# Shaping a nanobody against a bacterial DUF86 protein

The starting design is a nanobody (VHH) that rests its three binding loops, CDR1 to CDR3, against a mostly helical surface of a bacterial DUF86 domain-containing protein. All structures and binding outcomes here are computed predictions, with no affinity measurements behind them.

Target sequence: MQPESKSLLHDVVRSIQSIRTFVHGRTFEQYKEDELLRSAVERKLEIIGEALNLLHKREPEVASALPDHRAAISFRNILIHGYSRVDHAIVWTVVTGRLEPLERAAKALLEAPEP

Starting nanobody: QVQLVESGGGPVEAGGSLRLSCAASGRTDSIDLMAWFRQAPGKEREFLSVLYWRIGSTSIADSVKGRFTMSRDPAKITVYLQMNGLKPEDTAVYYCAAVRNVWGVYGYYEEDFDDWGQGTQVTVSS

Structure prediction before any mutation:
């Protein structure tokens, strides 16, 4: 795995960890009513999607080992181009239920021995 | 796979009320969204309501807002559609649907949903 790809995976992990910190102890109702929190979470999801997009282009075999990486890339495009059409409940469902497998796989790739 | 079974349809007089049920079975722990659609004769399926399973909140289409309410029983993995003030134009087959991968949902279109019930007929007489 190339050094640039390791950097992209670190961006994914760090951004997931930031989202976890941002939403810790919050309910969906609090999230829905807090524009600053929503903006911070959406920004981190955009970073994740961009990092996965660059990883997919640079080392597609590494990217293919990450669950939902193409879906996360597509979600970034939705956030950038049509954020008013994205239901905040969908974003909340993603960040509370779908990021852990991605984080776990990214960490495993970063910790794997080089062949 | 998720199996969805609707019930509670039937004939009802205009102005009346009806409560539909949709019971989910199979790999229900993977469900992110459940929704109600309907299809009137000669028309395409129309989105009515969605429930965000992990949150418990709902969203209702403008066309039925104030008359229809969606809810759930999490112990039974069941959603309901309470329909009040029914009109003849509400006559349709009502479908329950589920999403197992929320990342790809864009506008609650028919193609966004992975699993569908067989439908239950609602007939509103004048």
């Amino acid at each position: 795995m190339q050094p640039e790809s390791k950097s992209l995976l670190h961006d994914v992990v760090r951004s997931i960890q930031s989202i976890r910190t941002f939403v810790h102890g919050r309910t969906f109702e609090q999230y829905k009513e807090d524009e600053l929190l929503r903006s911070a979470v959406e920004r981190k999801l955009e970073i994740i999607g961009e990092a996965l997009n660059l990883l997919h282009k640079r080392e597609p075999e590494v990217a293919s080992a990450l669950p939902d990486h193409r879906a996360a890339i597509s979600f970034r495009n939705i956030l950038i181009h049509g954020y008013s059409r994205v239901d905040h409940a969908i974003v909340w469902t993603v960040v509370t239920g779908r990021l852990e497998p991605l984080e776990r796989a990214a960490k495993a790739l970063l910790e794997a021995p080089e062949p | 796979q998720v199996q969805l079974v609707e019930s509670g349809g039937g004939p009802v007089e205009a102005g009346g009320s009806l409560r539909l049920s949709c019971a989910a079975s199979g790999r229900t722990d993977s469900i992110d969204l459940m929704a109600w659609f309907r299809q009137a004769p000669g028309k395409e399926r129309e989105f009515l309501s969605v429930l965000y399973w992990r949150i418990g909140s709902t969203s209702i289409a403008d066309s039925v807002k104030g008359r229809f309410t969606m809810s759930r029983d999490p112990a039974k993995i069941t959603v309901y559609l309470q329909m009040n003030g029914l009109k003849p134009e509400d006559t349709a087959v009502y479908y329950c649907a589920a999403v197992r991968n929320v990342w790809g949902v864009y506008g609650y279109y028919e193609e966004d949903f992975d699993d569908w019930g067989q439908g239950t007929q609602v007939t509103v007489s004048s």

Numbering is sequential along each chain, with no antibody scheme applied. In CDR1, Asp32 forms a salt bridge with target Arg98. In CDR2, Tyr52 and Ile55 cover target Phe28, Asp87, Ala89 and Trp92. CDR3 lays Val102 and Val105 against target Ile90, sets Trp103 among mostly nonpolar residues, and hydrogen-bonds through Arg100, Tyr106 and Tyr108.

Each candidate makes one or more changes to the nanobody and is compared with the best design so far.

## Candidate 1: Y52F

Tyr52 in CDR2 hydrogen-bonds to target Asp87 and touches Ala89. What happens when its hydroxyl is removed?

Prediction: Affinity is expected to increase, and Y52F is kept. Phe52 gives up the hydrogen bond and lies against target Ala89 and Ile90, while binder Ile55 leaves Ala89. A plain hydrocarbon ring probably suits this nonpolar patch.

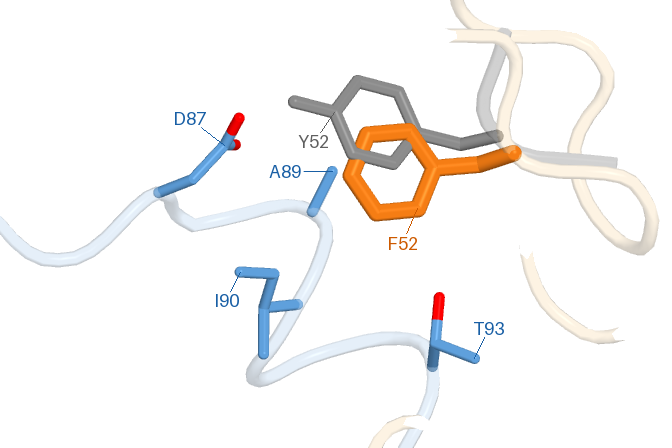
Y52F beside target Asp87, Ala89, Ile90 and Thr93, with the old side chain gray, the new one orange and target residues blue. Dashes in these pictures mark polar contacts in a single prediction; the text goes by what most predictions agree on, which may be fewer bonds.

## Candidate 2: S57H + Y106K

Ser57 in CDR2 touches target Phe28, and Tyr106 in CDR3 leans on target Ile78. How do histidine and lysine fare in their places?

Prediction: The pair comes out ahead, and both changes carry forward. His57 spans target Phe28 and Ala89, and Lys106 keeps the Ile78 contact, presumably through its hydrocarbon stem. Histidine's wider coverage may help, but neither change is tested alone.

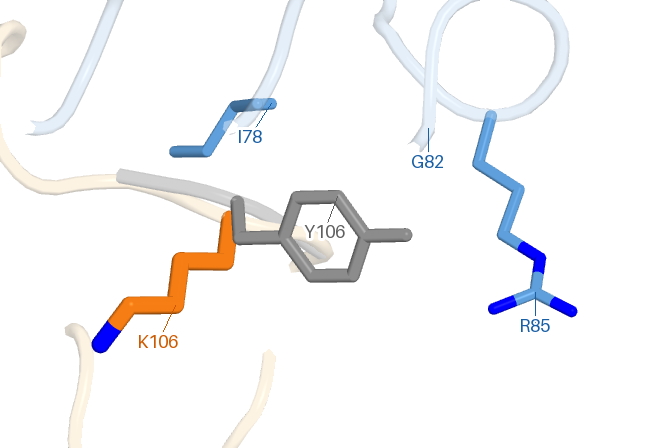
Y106K with target Ile78, Gly82 and Arg85.

## Candidate 3: G107P

Gly107 in CDR3 has no lasting contact with the target. What does proline do here?

Prediction: The candidate is far inferior by the score and is dropped. Pro107 reaches target Asp87 and Ile90, but binder Val105 and Tyr108 both lose Ile90. Proline restricts the backbone, so the loop may need a shape that glycine permits.

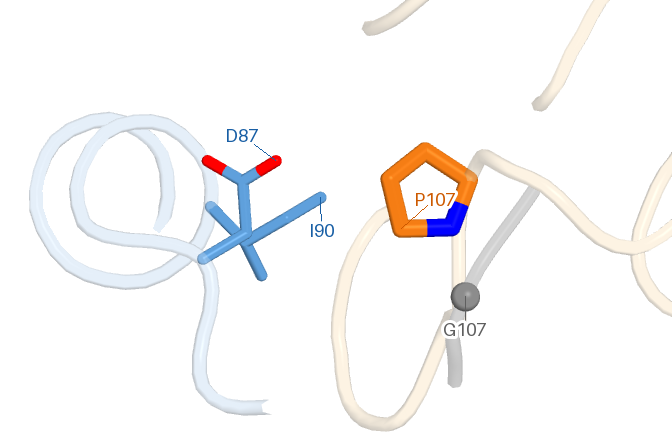
G107P near target Asp87 and Ile90, with the old binder overlaid on the new pose.

## Candidate 4: F52Y

Phe52 sits against target Ala89 and Ile90. With positions 57 and 106 now changed, how does tyrosine compare?

Prediction: Computed affinity decreases, so Phe52 stays. Tyr52 touches the same two residues without recovering its bond to Asp87, and binder Tyr108 loses target Ile90. The hydroxyl may pay a cost for leaving water and gain little in return.

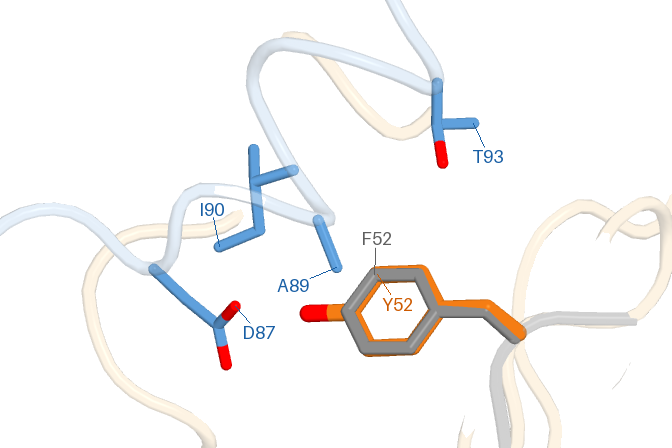
F52Y with target Asp87, Ala89, Ile90 and Thr93.

## Candidate 5: Y108P

Tyr108 in CDR3 hydrogen-bonds to target Asp87 and rests against both Asp87 and Ile90. What follows from putting proline there?

Prediction: This change is computed to be strongly unfavorable and is discarded. Pro108 makes no persistent target contact. It lacks tyrosine's reach and hydroxyl, which probably accounts for the drop.

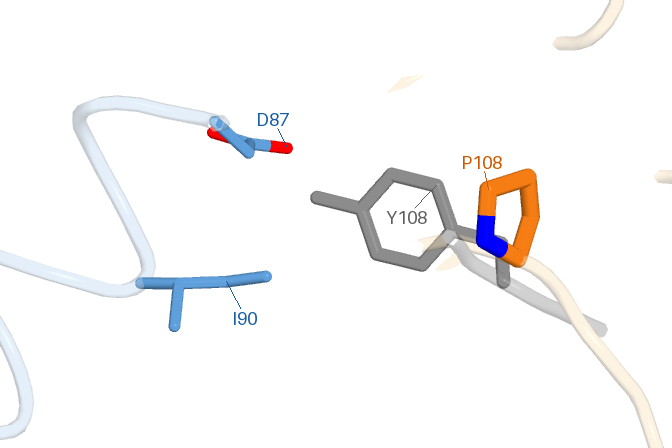
Y108P with target Asp87 and Ile90.

## Candidate 6: W53L + T58I + V102P

Trp53 and Thr58 in CDR2 have no stable target contacts, while Val102 in CDR3 touches target Ile90, Thr93 and Val94. What is the effect of replacing all three?

Prediction: The trio is superior by the score and becomes the best design so far. Leu53 and Ile58 remain off the target. Pro102 meets target Thr93, Val94 and Arg98, binder Trp103 gains target Leu45, and binder Ser30 loses a backbone hydrogen bond with Arg98. Proline may brace the loop beside Trp103, although this candidate cannot separate the three changes.

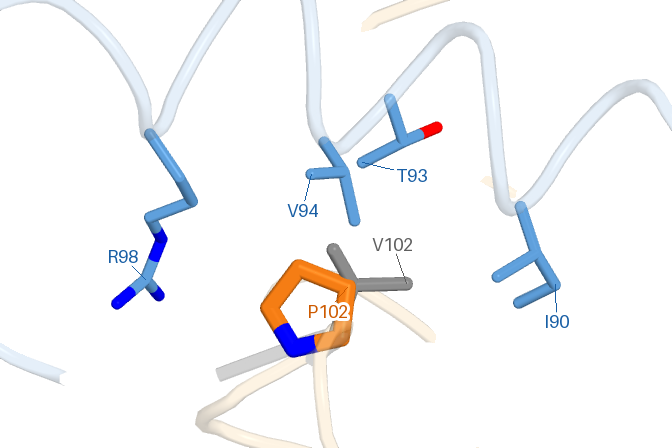
V102P with target Ile90, Thr93, Val94 and Arg98.

## Candidate 7: V105F

Val105 in CDR3 lies against target Ile90. How does a larger nonpolar side chain do?

Prediction: Phenylalanine comes out behind, and valine stays. Phe105 still touches Ile90, as binder Leu33 now does, but binder Tyr108 loses that contact. Hydrogen bonds from binder Ser59 to target Asp87 and from binder Asn101 to target Asp68 also disappear. The ring's bulk may shift the surrounding interface.

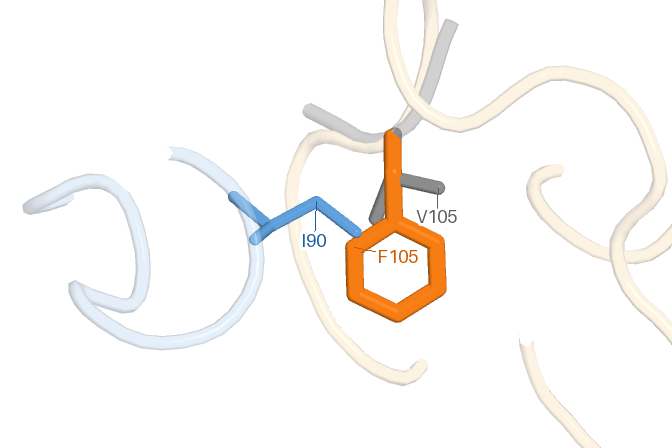
V105F with target Ile90.

## Candidate 8: I55H + K106Y

Ile55 in CDR2 contacts target Phe28 and Trp92, and Lys106 contacts target Ile78. What happens with a polar ring at each position?

Prediction: Modelled affinity decreases sharply, and neither change is kept. His55 retains its partners, adds target Ala89 and hydrogen-bonds to Thr93. Tyr106 keeps target Ile78 and bonds to Ser84, while binder Arg54 gains target Gly97. These added contacts do not explain the decline, and either change could be responsible.

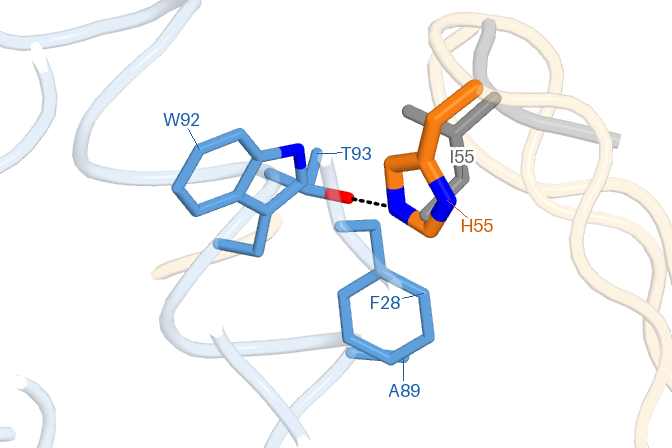
I55H with target Phe28, Ala89, Trp92 and Thr93.

## Candidate 9: W103D

Trp103 in CDR3 is surrounded by target Leu45, Asp68, Ala71, Ala72, Phe75, Val94, Arg98 and Leu99. How does aspartate fare among them?

Prediction: It falls far behind and is set aside. The complex can no longer be placed reliably, so no new contacts can be described. A small, negatively charged side chain would probably leave this largely hydrophobic pocket unfilled, and might repel Asp68.

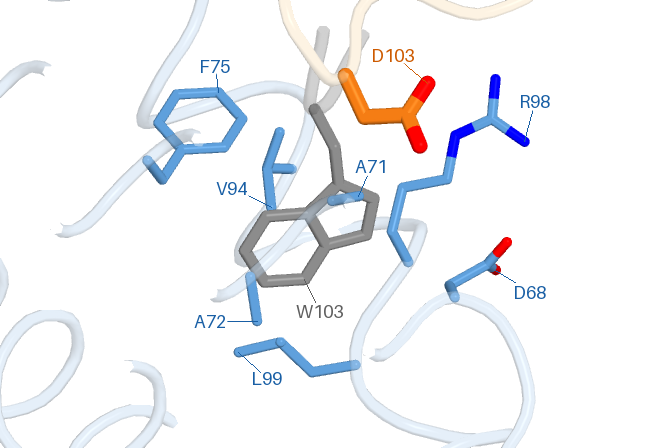
W103D with target Asp68, Ala71, Ala72, Phe75, Val94, Arg98 and Leu99.

## Candidate 10: F52W

Phe52 covers target Ala89 and Ile90 with a single ring. What does tryptophan's double ring do?

Prediction: By the score, tryptophan is markedly inferior, so Phe52 remains. Trp52 keeps both contacts and adds target Thr93, and binder Ile55 regains Ala89. The contacts alone give no reason for the loss, though the larger ring may fit awkwardly.

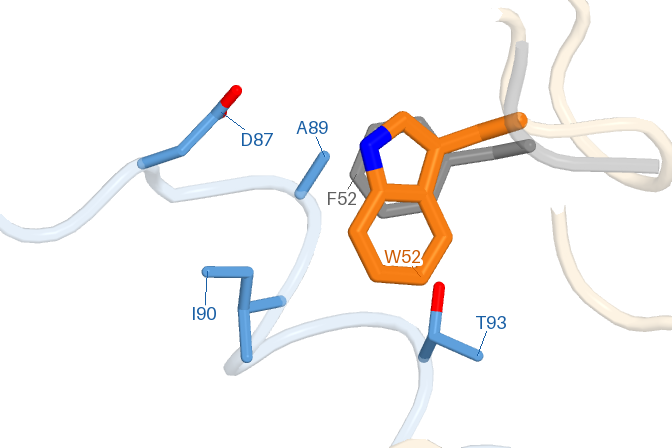
F52W with target Asp87, Ala89, Ile90 and Thr93.

## Candidate 11: D32V

Asp32 in CDR1 forms a salt bridge with target Arg98. What happens when valine removes the charge?

Prediction: The change is computed to be favorable and joins the best design so far. Val32 has no salt bridge and sits against target Thr93. Charged groups must shed water to pair up, so a small nonpolar contact may be worth more here.

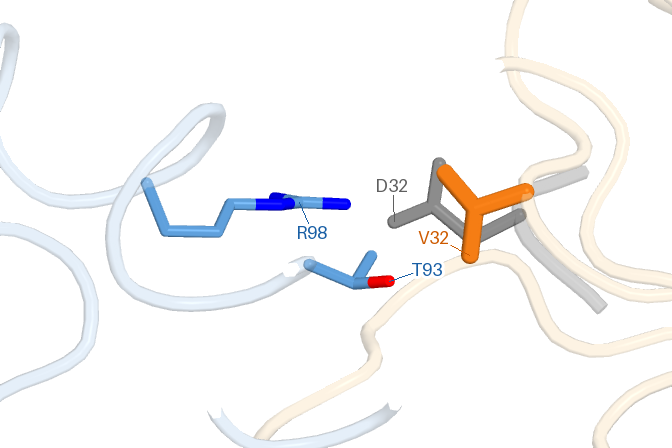
D32V with target Thr93 and Arg98.

## Candidate 12: P102T

Pro102 touches target Thr93, Val94 and Arg98. How does threonine compare?

Prediction: Expected affinity decreases, and proline is retained. Thr102 keeps only Thr93, and the backbone hydrogen bond between binder Arg100 and target Arg98 is lost. This single change supports the idea that proline holds CDR3 in a useful shape.

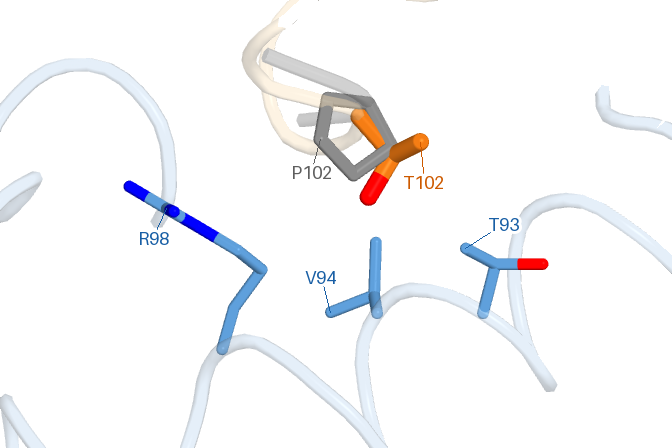
P102T with target Thr93, Val94 and Arg98.

## Candidate 13: Y108V

Tyr108 still bonds to target Asp87 and touches Ile90. What does valine do in its place?

Prediction: Valine comes out far behind and is not adopted. Like proline, it has no sustained contact with the target. Since valine leaves the backbone freer than proline does, the shared problem is probably the missing ring and hydroxyl.

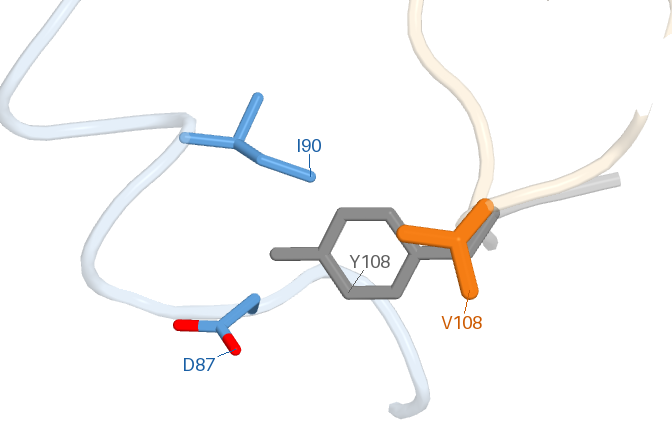
Y108V with target Asp87 and Ile90.

## Candidate 14: F52H

Phe52 continues to rest on target Ala89 and Ile90. How does a smaller, polar ring perform?

Prediction: Histidine is inferior by the score, and phenylalanine stays. His52 touches the same residues, and binder Ile55 picks up Ala89. Taken with tyrosine and tryptophan, this suggests that the patch prefers a medium-sized ring without polar atoms.

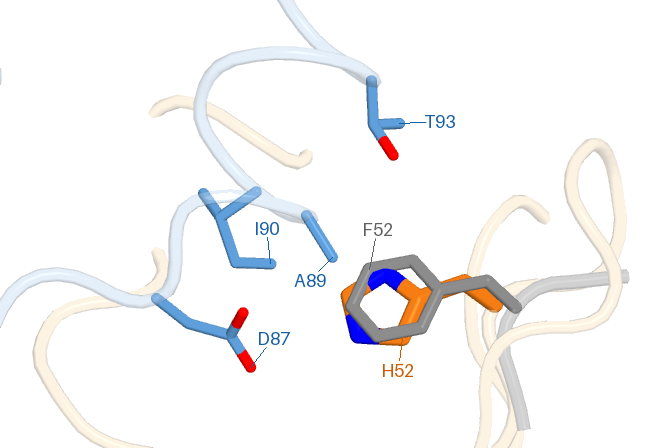
F52H with target Asp87, Ala89, Ile90 and Thr93.

## Candidate 15: I55Y + R100Q + V105Y

Ile55 contacts target Phe28 and Trp92, Arg100 has a backbone hydrogen bond with target Arg98, and Val105 touches target Ile90. What do two tyrosines and a glutamine do?

Prediction: The combination is computed to be very unfavorable and is dropped. Tyr55 keeps Trp92 and bonds to target Thr96 but loses Phe28, and Gln100 only grazes Arg98. Tyr105 holds Ile90 while binder Tyr108 loses it, echoing V105F. Crowding may contribute, but no single change can be blamed.

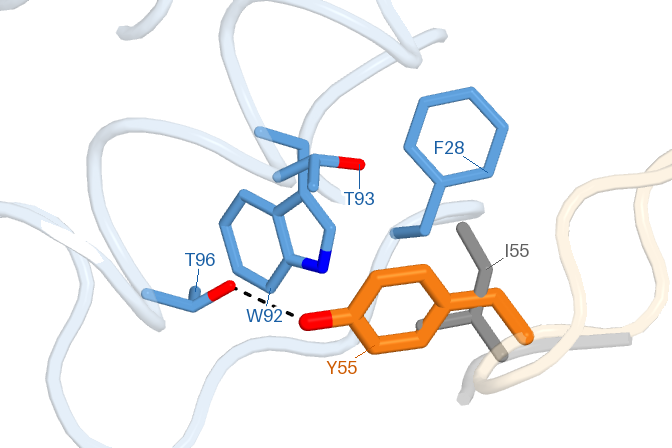
I55Y with target Phe28, Trp92, Thr93 and Thr96.

## Candidate 16: F52H + P102V

Phe52 meets target Ala89 and Ile90, and Pro102 meets target Thr93, Val94 and Arg98. What happens when histidine at 52 is paired with the original valine at 102?

Prediction: Computed affinity decreases greatly, so both changes are discarded. His52 adds a hydrogen bond to Thr93 and Val102 adds Ile90. However, binder Asn101 loses its bond to target Asp68, and binder Trp103 loses target Leu45. The drop exceeds that of F52H alone, again suggesting that proline helps position its neighbors.

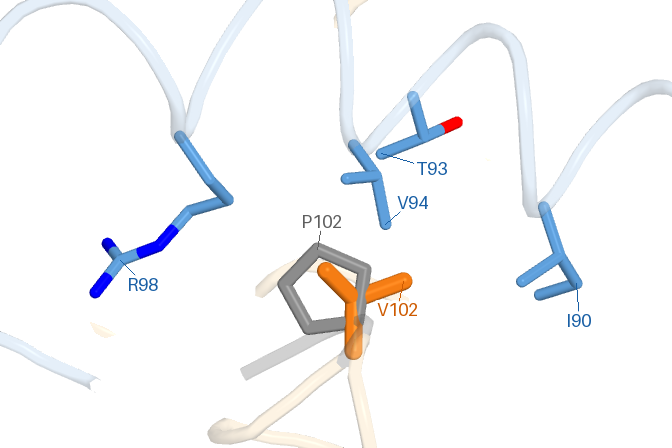
P102V with target Ile90, Thr93, Val94 and Arg98.

## Candidate 17: V32D + F52Y + H57T

Val32 touches target Thr93, Phe52 touches target Ala89 and Ile90, and His57 touches target Phe28 and Ala89. How does the design fare with two original residues restored and threonine at 57?

Prediction: It is far inferior by the score, and none of the changes is kept. Asp32 regains the Arg98 salt bridge and Tyr52 the Asp87 hydrogen bond, while Thr57 keeps only Phe28. Binder Ser30, Arg54 and Ile55 gain contacts, but Asn101 loses target Asp68 and Tyr108 loses target Ile90. The result fits the earlier preferences at 32 and 52, without isolating the effect of Thr57.

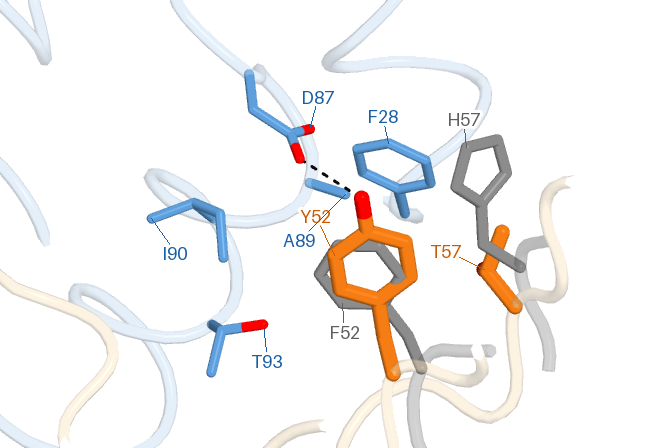
F52Y and H57T with target Phe28, Asp87, Ala89, Ile90 and Thr93.

## The final design

The best design overall is candidate 11, carrying D32V + Y52F + W53L + S57H + T58I + V102P + Y106K. It comes out far ahead of the start in the prediction, and its interface is modelled with confidence.

Final nanobody: QVQLVESGGGPVEAGGSLRLSCAASGRTDSIVLMAWFRQAPGKEREFLSVLFLRIGHISIADSVKGRFTMSRDPAKITVYLQMNGLKPEDTAVYYCAAVRNPWGVKGYYEEDFDDWGQGTQVTVSS

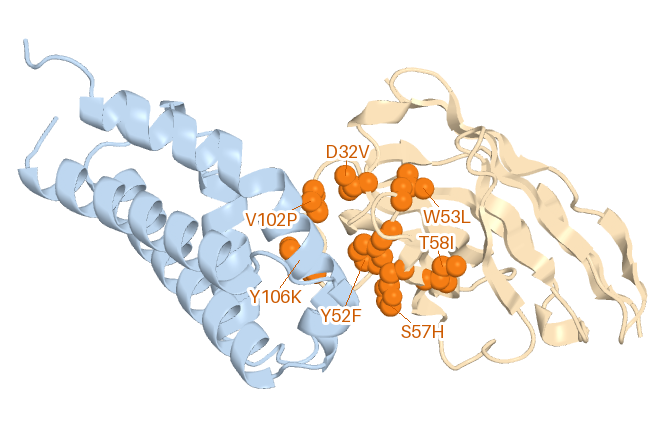
The final complex, with the target pale blue, the binder pale orange and side chains that differ from the start as orange spheres.

## What this target wants from a binder

The predictions favor a largely nonpolar interface built around binder Trp103, which occupies the pocket lined by target Leu45, Ala71, Ala72, Phe75, Val94 and Leu99. Next to it they favor Pro102, with binder Asn101 bonding to target Asp68 and Arg100 making a backbone bond with target Arg98.

Along the target helix bearing Ala89, Ile90 and Thr93, they favor closely fitting hydrophobic binder residues: valine at 32, phenylalanine at 52 and compact valine at 105. Gly107 appears to allow the loop shape needed, and Tyr108 supplies a long aromatic side chain that bonds to target Asp87. Binder Ile55 and His57 cover target Phe28, and Lys106 meets Ile78, but these three are only tested alongside other changes.

The predictions argue against aspartate at 103, proline at 107, short side chains at 108, extra bulk at 105, and polar or oversized rings at 52. Extra hydrogen bonds and salt bridges are no guarantee of higher predicted affinity, and several candidates that add them come out behind.